The target is an acyl carrier protein from Clostridia.

Target sequence: MVGIKGVIQLPESIFAKIKPVLEEQFIFEGELTLKTRFLEDLGADSLDIVQLLSDLEDMFDIKMPPEDLVNIQTVGDIVDYIARHTSPAQ

Starting nanobody binder, numbered sequentially along the chain: QVQLVESGGGLVQSGDSLRLSCTASGRIDPGYILGWYRQAPGKRRELVADIFPGDITNYADSVKGRFTISRDNTKDTVYLQMNSLKPEDTAVYYCNAIDLYTRESYWGKGTQVTVSS

Computed backbone of the complex, before any changes:
Amino acid sequence: MVGIKGVIQLPESIFAKIKPVLEEQFIFEGELTLKTRFLEDLGADSLDIVQLLSDLEDMFDIKMPPEDLVNIQTVGDIVDYIARHTSPAQ
Amino acid sequence: QVQLVESGGGLVQSGDSLRLSCTASGRIDPGYILGWYRQAPGKRRELVADIFPGDITNYADSVKGRFTISRDNTKDTVYLQMNSLKPEDTAVYYCNAIDLYTRESYWGKGTQVTVSS
């Protein structure tokens, strides 16, 4: 926790931005959390993943190349990825 | 540009097996997602199975344990082995390829699978 300047995007802030996107794209019973799994819990297929990636790249102004996606299984994984690839000064 | 051609469909009896093949006219990059979708009369197109880079597979609940997706990159081909077929598996089966770098999606024309009781 850095906390001194407010230029650091916390995982909770990123999750709050992503949550409406996921809720619009997927029908999911229960509460979305950082532990929610894309395939097993949301039933995401390949087309869903491509659409989501495009939306997130636009929203956060980042790139998410395929080689980075191999280790992404949960909403938390995406949030952590975005945190690492987003400019801290913005 | 990738063109996809499905084959292997047909009319079979309940309990039979079929293997679908989908061959690309161009090189399928190992980084593509390949998949099989199906559409029954009066229903929306649904995922049957897909295979991600690194051979990570995903299946619809209705086909788990009965269907197996695989790919042969040397032949630019994806397969769907369908065992223990049921009348509810009756549908047109479509091959799909997604280029994750360009986000472009390519579809075959489909192959009919009909399972009689």

All structures and binding effects here come from computation rather than measurement.

## Trial 1

Problem: What does Y101D, in the binder's CDR3, do to predicted binding?

Solution: The prediction hardly moves, so the starting design stays. With either the aromatic ring or the small acid, the binder has no reliable placement on the target, leaving no contacts to compare.

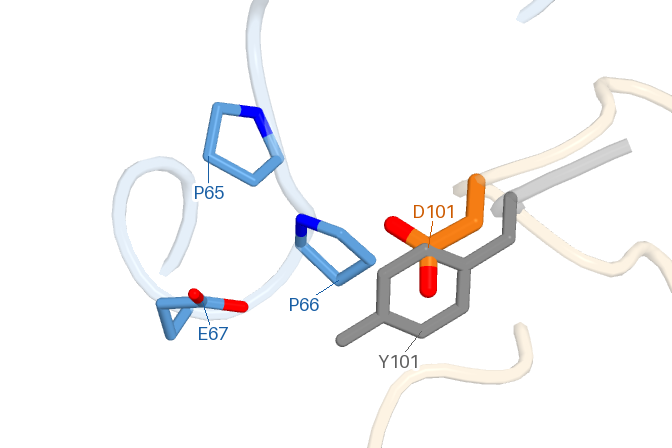
Y101D near target P65, P66 and E67, with the old side chain gray, the new one orange and target residues blue. The close-ups each come from a single predicted structure, whose polar contacts are dashed; the discussion ignores those that don't recur across predictions.

## Trial 2

Problem: How does Y101F fare, keeping the binder's ring but removing its hydroxyl?

Solution: It ranks lower than the start and is dropped. Both poses are uncertain, so contacts cannot explain why phenylalanine costs something when aspartate does not.

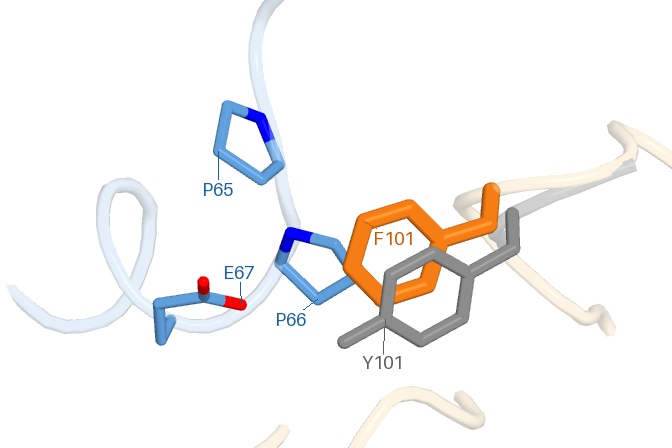
Y101F with target P65, P66 and E67.

## Trial 3

Problem: D55G removes a negative charge from the binder's CDR2. What follows?

Solution: The ranking is essentially unchanged, and D55 stays. Glycine allows a loop more freedom, but the model still cannot settle on a pose.

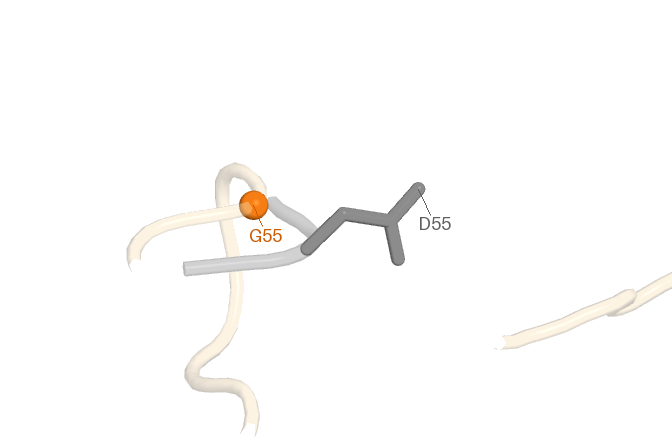
D55G, with no target residue near enough to draw.

## Trial 4

Problem: What happens when N58Y puts an aromatic side chain in the binder's CDR2?

Solution: It comes out about level with the start and is not kept. Despite tyrosine's larger surface, the binder's placement remains uncertain.

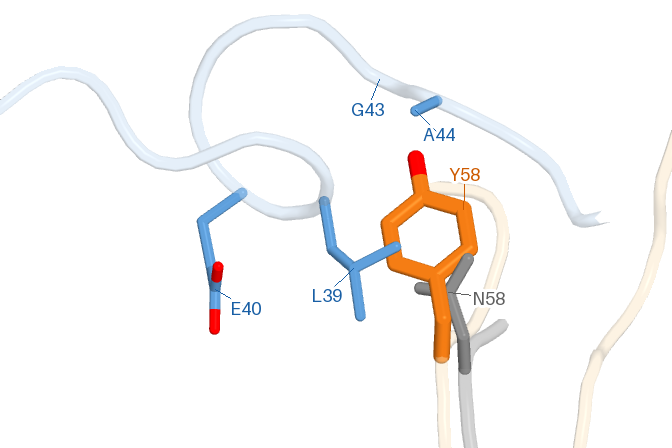
N58Y with target L39, E40, G43 and A44.

## Trial 5

Problem: R103K exchanges one positive residue for another in the binder's CDR3. How does it rank?

Solution: It ranks higher and becomes the best design so far. A credible pose now appears, with K103 lying against target V50 and L53 and forming a salt bridge with target E57. Lysine plausibly suits this helix by offering a hydrocarbon stem to the nonpolar residues and a charged tip to the acid.

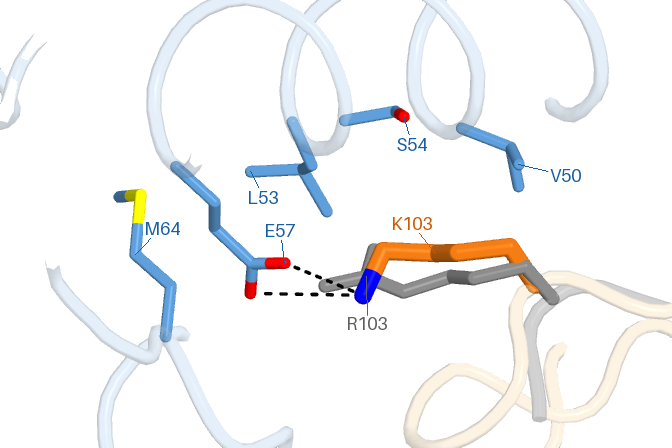
R103K with target V50, L53, S54, E57 and M64.

## Trial 6

Problem: What is the effect of K103A, which trims that binder side chain to a methyl group?

Solution: The result is a large predicted loss, so K103 stays. The pose becomes uncertain again. Alanine cannot form the salt bridge with target E57 and is probably too short to cover target V50 and L53.

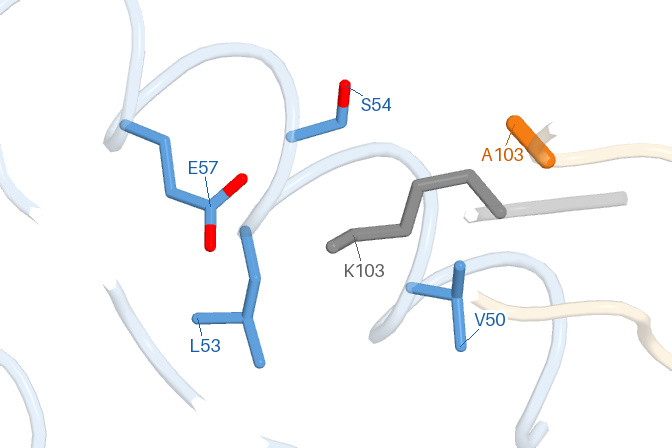
K103A with target V50, L53, S54 and E57.

## Trial 7

Problem: How does the binder respond to I98Q in CDR3?

Solution: It is less likely to bind, by the model, and I98 stays. Isoleucine rests against target S46, L47 and V50, whereas glutamine yields no dependable pose. A flexible amide may be a poor match for this mostly nonpolar patch.

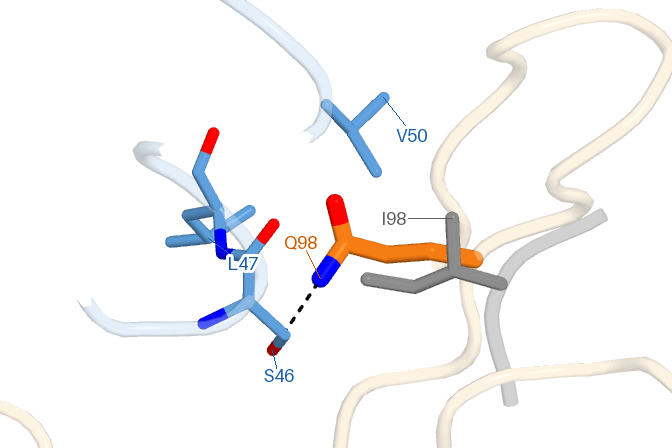
I98Q with target S46, L47 and V50.

## Trial 8

Problem: S105I places a branched hydrocarbon late in the binder's CDR3. What is predicted?

Solution: The edit is predicted to boost binding and joins K103 in the best design so far. Serine only grazes target L47, while isoleucine packs against it, probably burying more nonpolar surface. Elsewhere, binder N58 gains a hydrogen bond to the backbone of target A44.

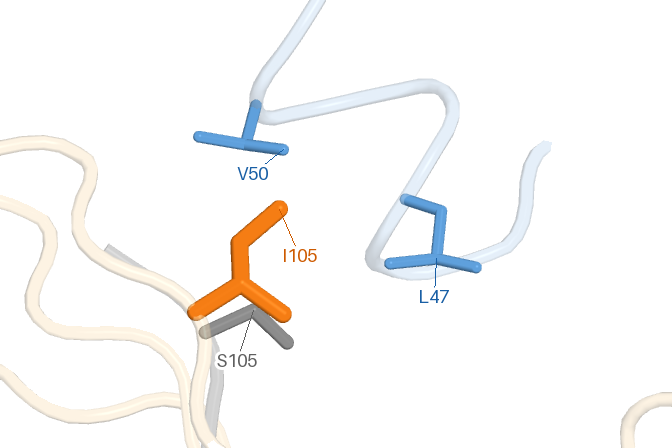
S105I with target L47 and V50.

## Trial 9

Problem: Where does P53F, in the binder's CDR2, leave the design?

Solution: It comes out behind in the prediction and is discarded. Proline only brushes target P66 and V70, while phenylalanine presses against both and against target L69. However, binder F52 loses its contact with target L39. Replacing the rigid proline may disturb the loop at a cost the new packing cannot repay.

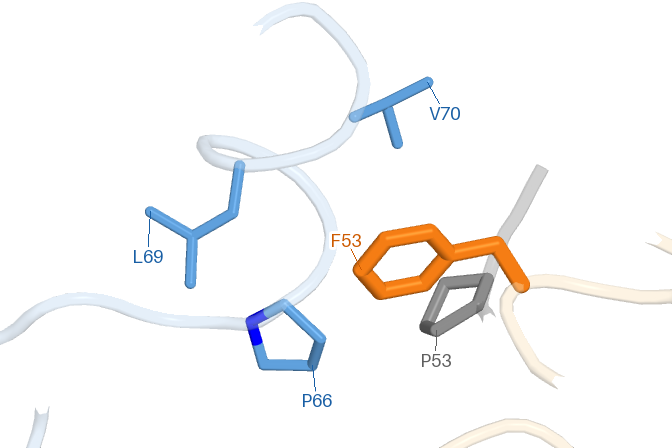
P53F with target P66, L69 and V70.

## Trial 10

Problem: G54M adds a side chain at the next position in the binder's CDR2. What results?

Solution: This is a predicted loss, so G54 stays. Glycine skims target V70, but methionine finds no lasting partner. Although binder K103 gains contact with target S54, binder D50 loses its packing and backbone hydrogen bond with target S46, and binder F52 leaves target L39. The loop may need glycine's small size or flexibility.

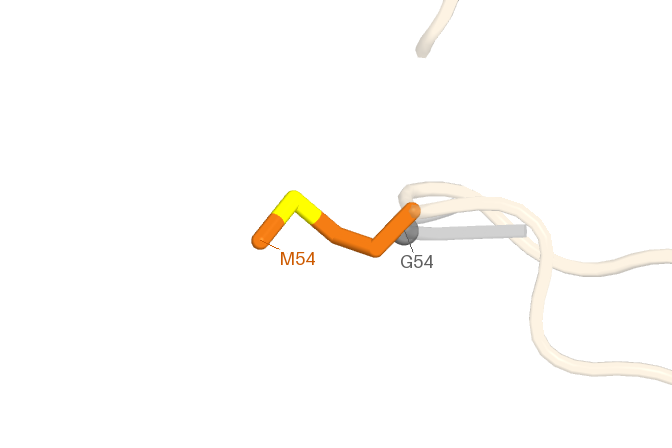
G54M, with the old binder laid onto the new pose and no target residue near enough to draw.

## Trial 11

Problem: With I105 now in the binder, what does the CDR3 reversal K103R do?

Solution: It ranks far lower, and lysine is retained. Arginine likewise contacts target V50 and L53 and pairs with target E57, though binder D50 stops packing against target S46. The contacts do not explain so large a drop, but positive charge alone appears insufficient.

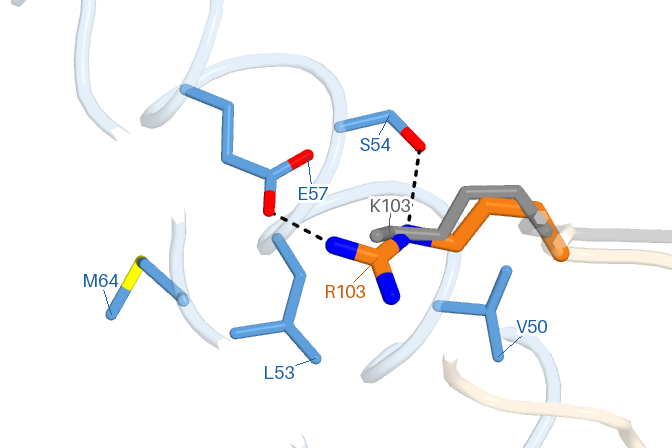
K103R with target V50, L53, S54, E57 and M64.

## Trial 12

Problem: I98D brings an acid into the binder's CDR3. How does it compare?

Solution: It roughly ties with the best design so far, which keeps I98. Isoleucine packs against target S46 and V50, while aspartate holds on to V50 and hydrogen bonds to S46. Binder N96 also gains a hydrogen bond to target S46, and binder I33 reaches target I49, but binder F52 loses contact with S46. The new interactions may offset the cost of burying a charge.

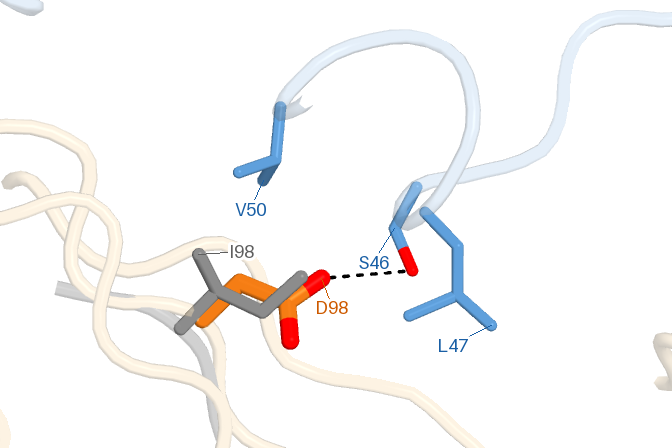
I98D with target S46, L47 and V50.

## Trial 13

Problem: What about I98F, an aromatic residue at the same binder position?

Solution: It is predicted to diminish binding sharply and is dropped. Isoleucine's fit against target S46 and V50 gives way to an unreliable pose. Since aspartate is tolerated here while glutamine and phenylalanine are not, compactness may matter more than hydrophobicity.

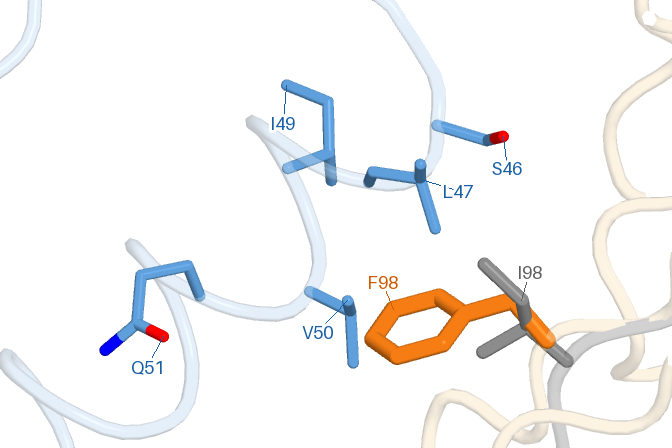
I98F laid onto the earlier design's pose, with target S46, L47, I49, V50 and Q51.

## Trial 14

Problem: N58V swaps an amide for a small hydrocarbon in the binder's CDR2. What changes?

Solution: Predicted binding holds about steady, and N58 stays. Asparagine hydrogen bonds to the backbone of target A44, whereas valine leans on target L39. The two interactions seem to be of similar value.

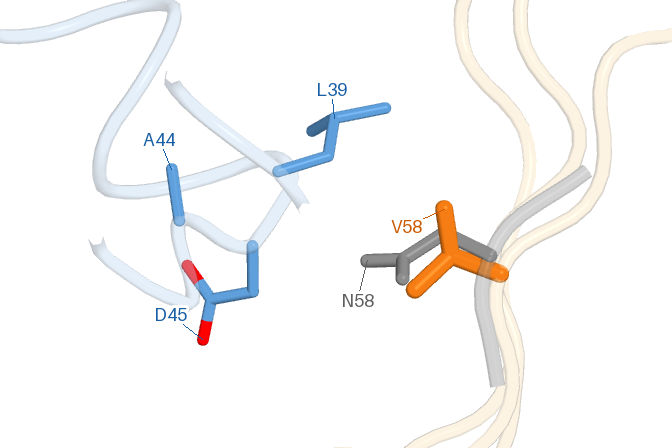
N58V with target L39, A44 and D45.

## Trial 15

Problem: How does I105N, a polar edit of similar size in the binder's CDR3, fare?

Solution: It comes out far behind in the prediction, so I105 stays. Asparagine makes only glancing contact with target L47, and a new contact between binder I33 and target I49 does not compensate. Together with the earlier serine, this suggests that target L47 favors a nonpolar partner here.

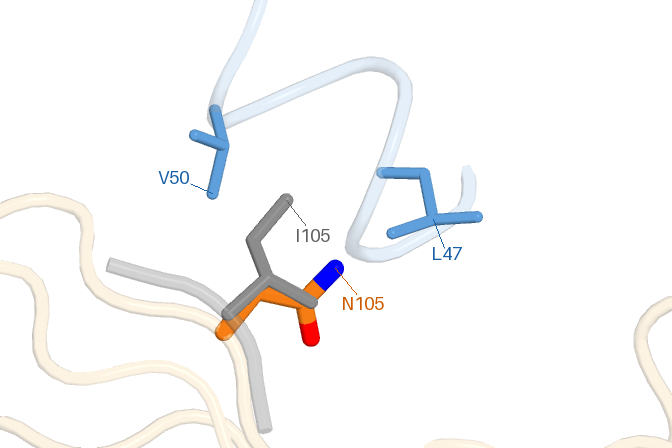
I105N with target L47 and V50.

## Trial 16

Problem: I33L moves a side-chain branch in the binder's CDR1. What is the outcome?

Solution: It ranks about the same and is not adopted. Leucine sits more loosely against target S46 than isoleucine does, and the pose shifts. Binder Y37 loses its hydrogen bond to S46, and binder D50 loses its packing and backbone hydrogen bond there. Meanwhile, binder K103 gains packing against target S54 and E57 and a hydrogen bond to the backbone of target M64, perhaps balancing the losses.

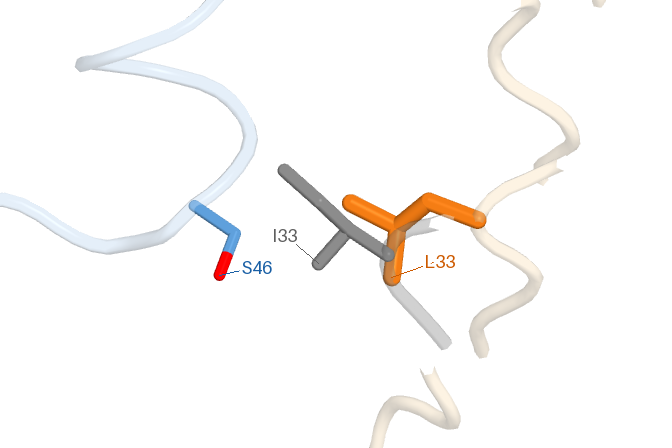
I33L with target S46.

## Trial 17

Problem: F52Y adds a hydroxyl to a ring in the binder's CDR2. What does it do?

Solution: It brings a predicted gain and is kept. Tyrosine preserves phenylalanine's packing against target L39, S46 and I49 and adds a hydrogen bond to the backbone of S46. That bond, made without giving up the ring's contacts, is the likely reason.

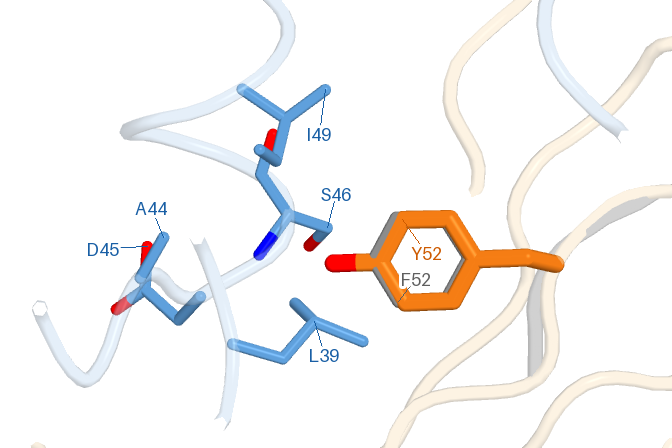
F52Y with target L39, A44, D45, S46 and I49.

## What the target wants

The best design overall carries F52Y, R103K and S105I. It ranks far higher than the start, and its interface is predicted with confidence.

Final sequence: QVQLVESGGGLVQSGDSLRLSCTASGRIDPGYILGWYRQAPGKRRELVADIYPGDITNYADSVKGRFTISRDNTKDTVYLQMNSLKPEDTAVYYCNAIDLYTKEIYWGKGTQVTVSS

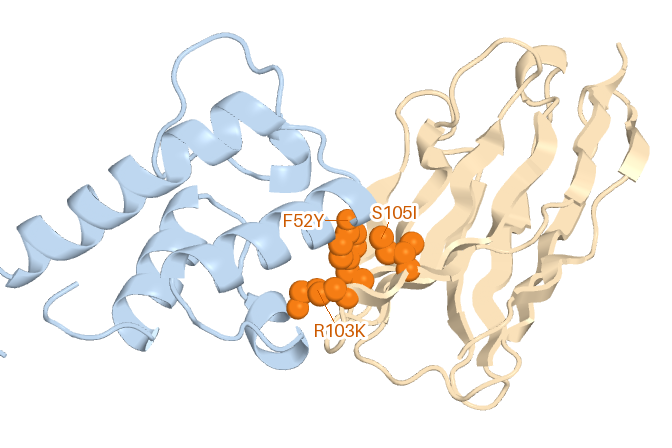
The whole final complex, with the target pale blue, the binder pale orange and the side chains changed by F52Y, R103K and S105I as orange spheres.

The predictions favor a binder that covers the target helix running from S46 to E57. Along it, they prefer lysine at binder position 103, crossing target V50 and L53 to reach E57. They also favor a nonpolar side chain such as isoleucine at 105, against target L47, and a compact residue at 98, beside target S46 and V50.

Near the start of that helix, the modelled interface mixes packing with hydrogen bonds. Tyrosine at binder position 52 supplies both, joining binder Y37 and D50 in bonding to target S46, while binder N58 bonds to the backbone of target A44. Binder I33, L47 and W107 rest against target S46, D45 and L47, respectively. On a separate patch, binder L100 and Y101 meet target P66, and Y101 also contacts target P65 and hydrogen bonds to target E67.

In the binder, the predictions argue against alanine or arginine at 103, serine or asparagine at 105, and glutamine or phenylalanine at 98. They also disfavor bulky replacements for P53 and G54 and, at least in the starting design, phenylalanine at 101.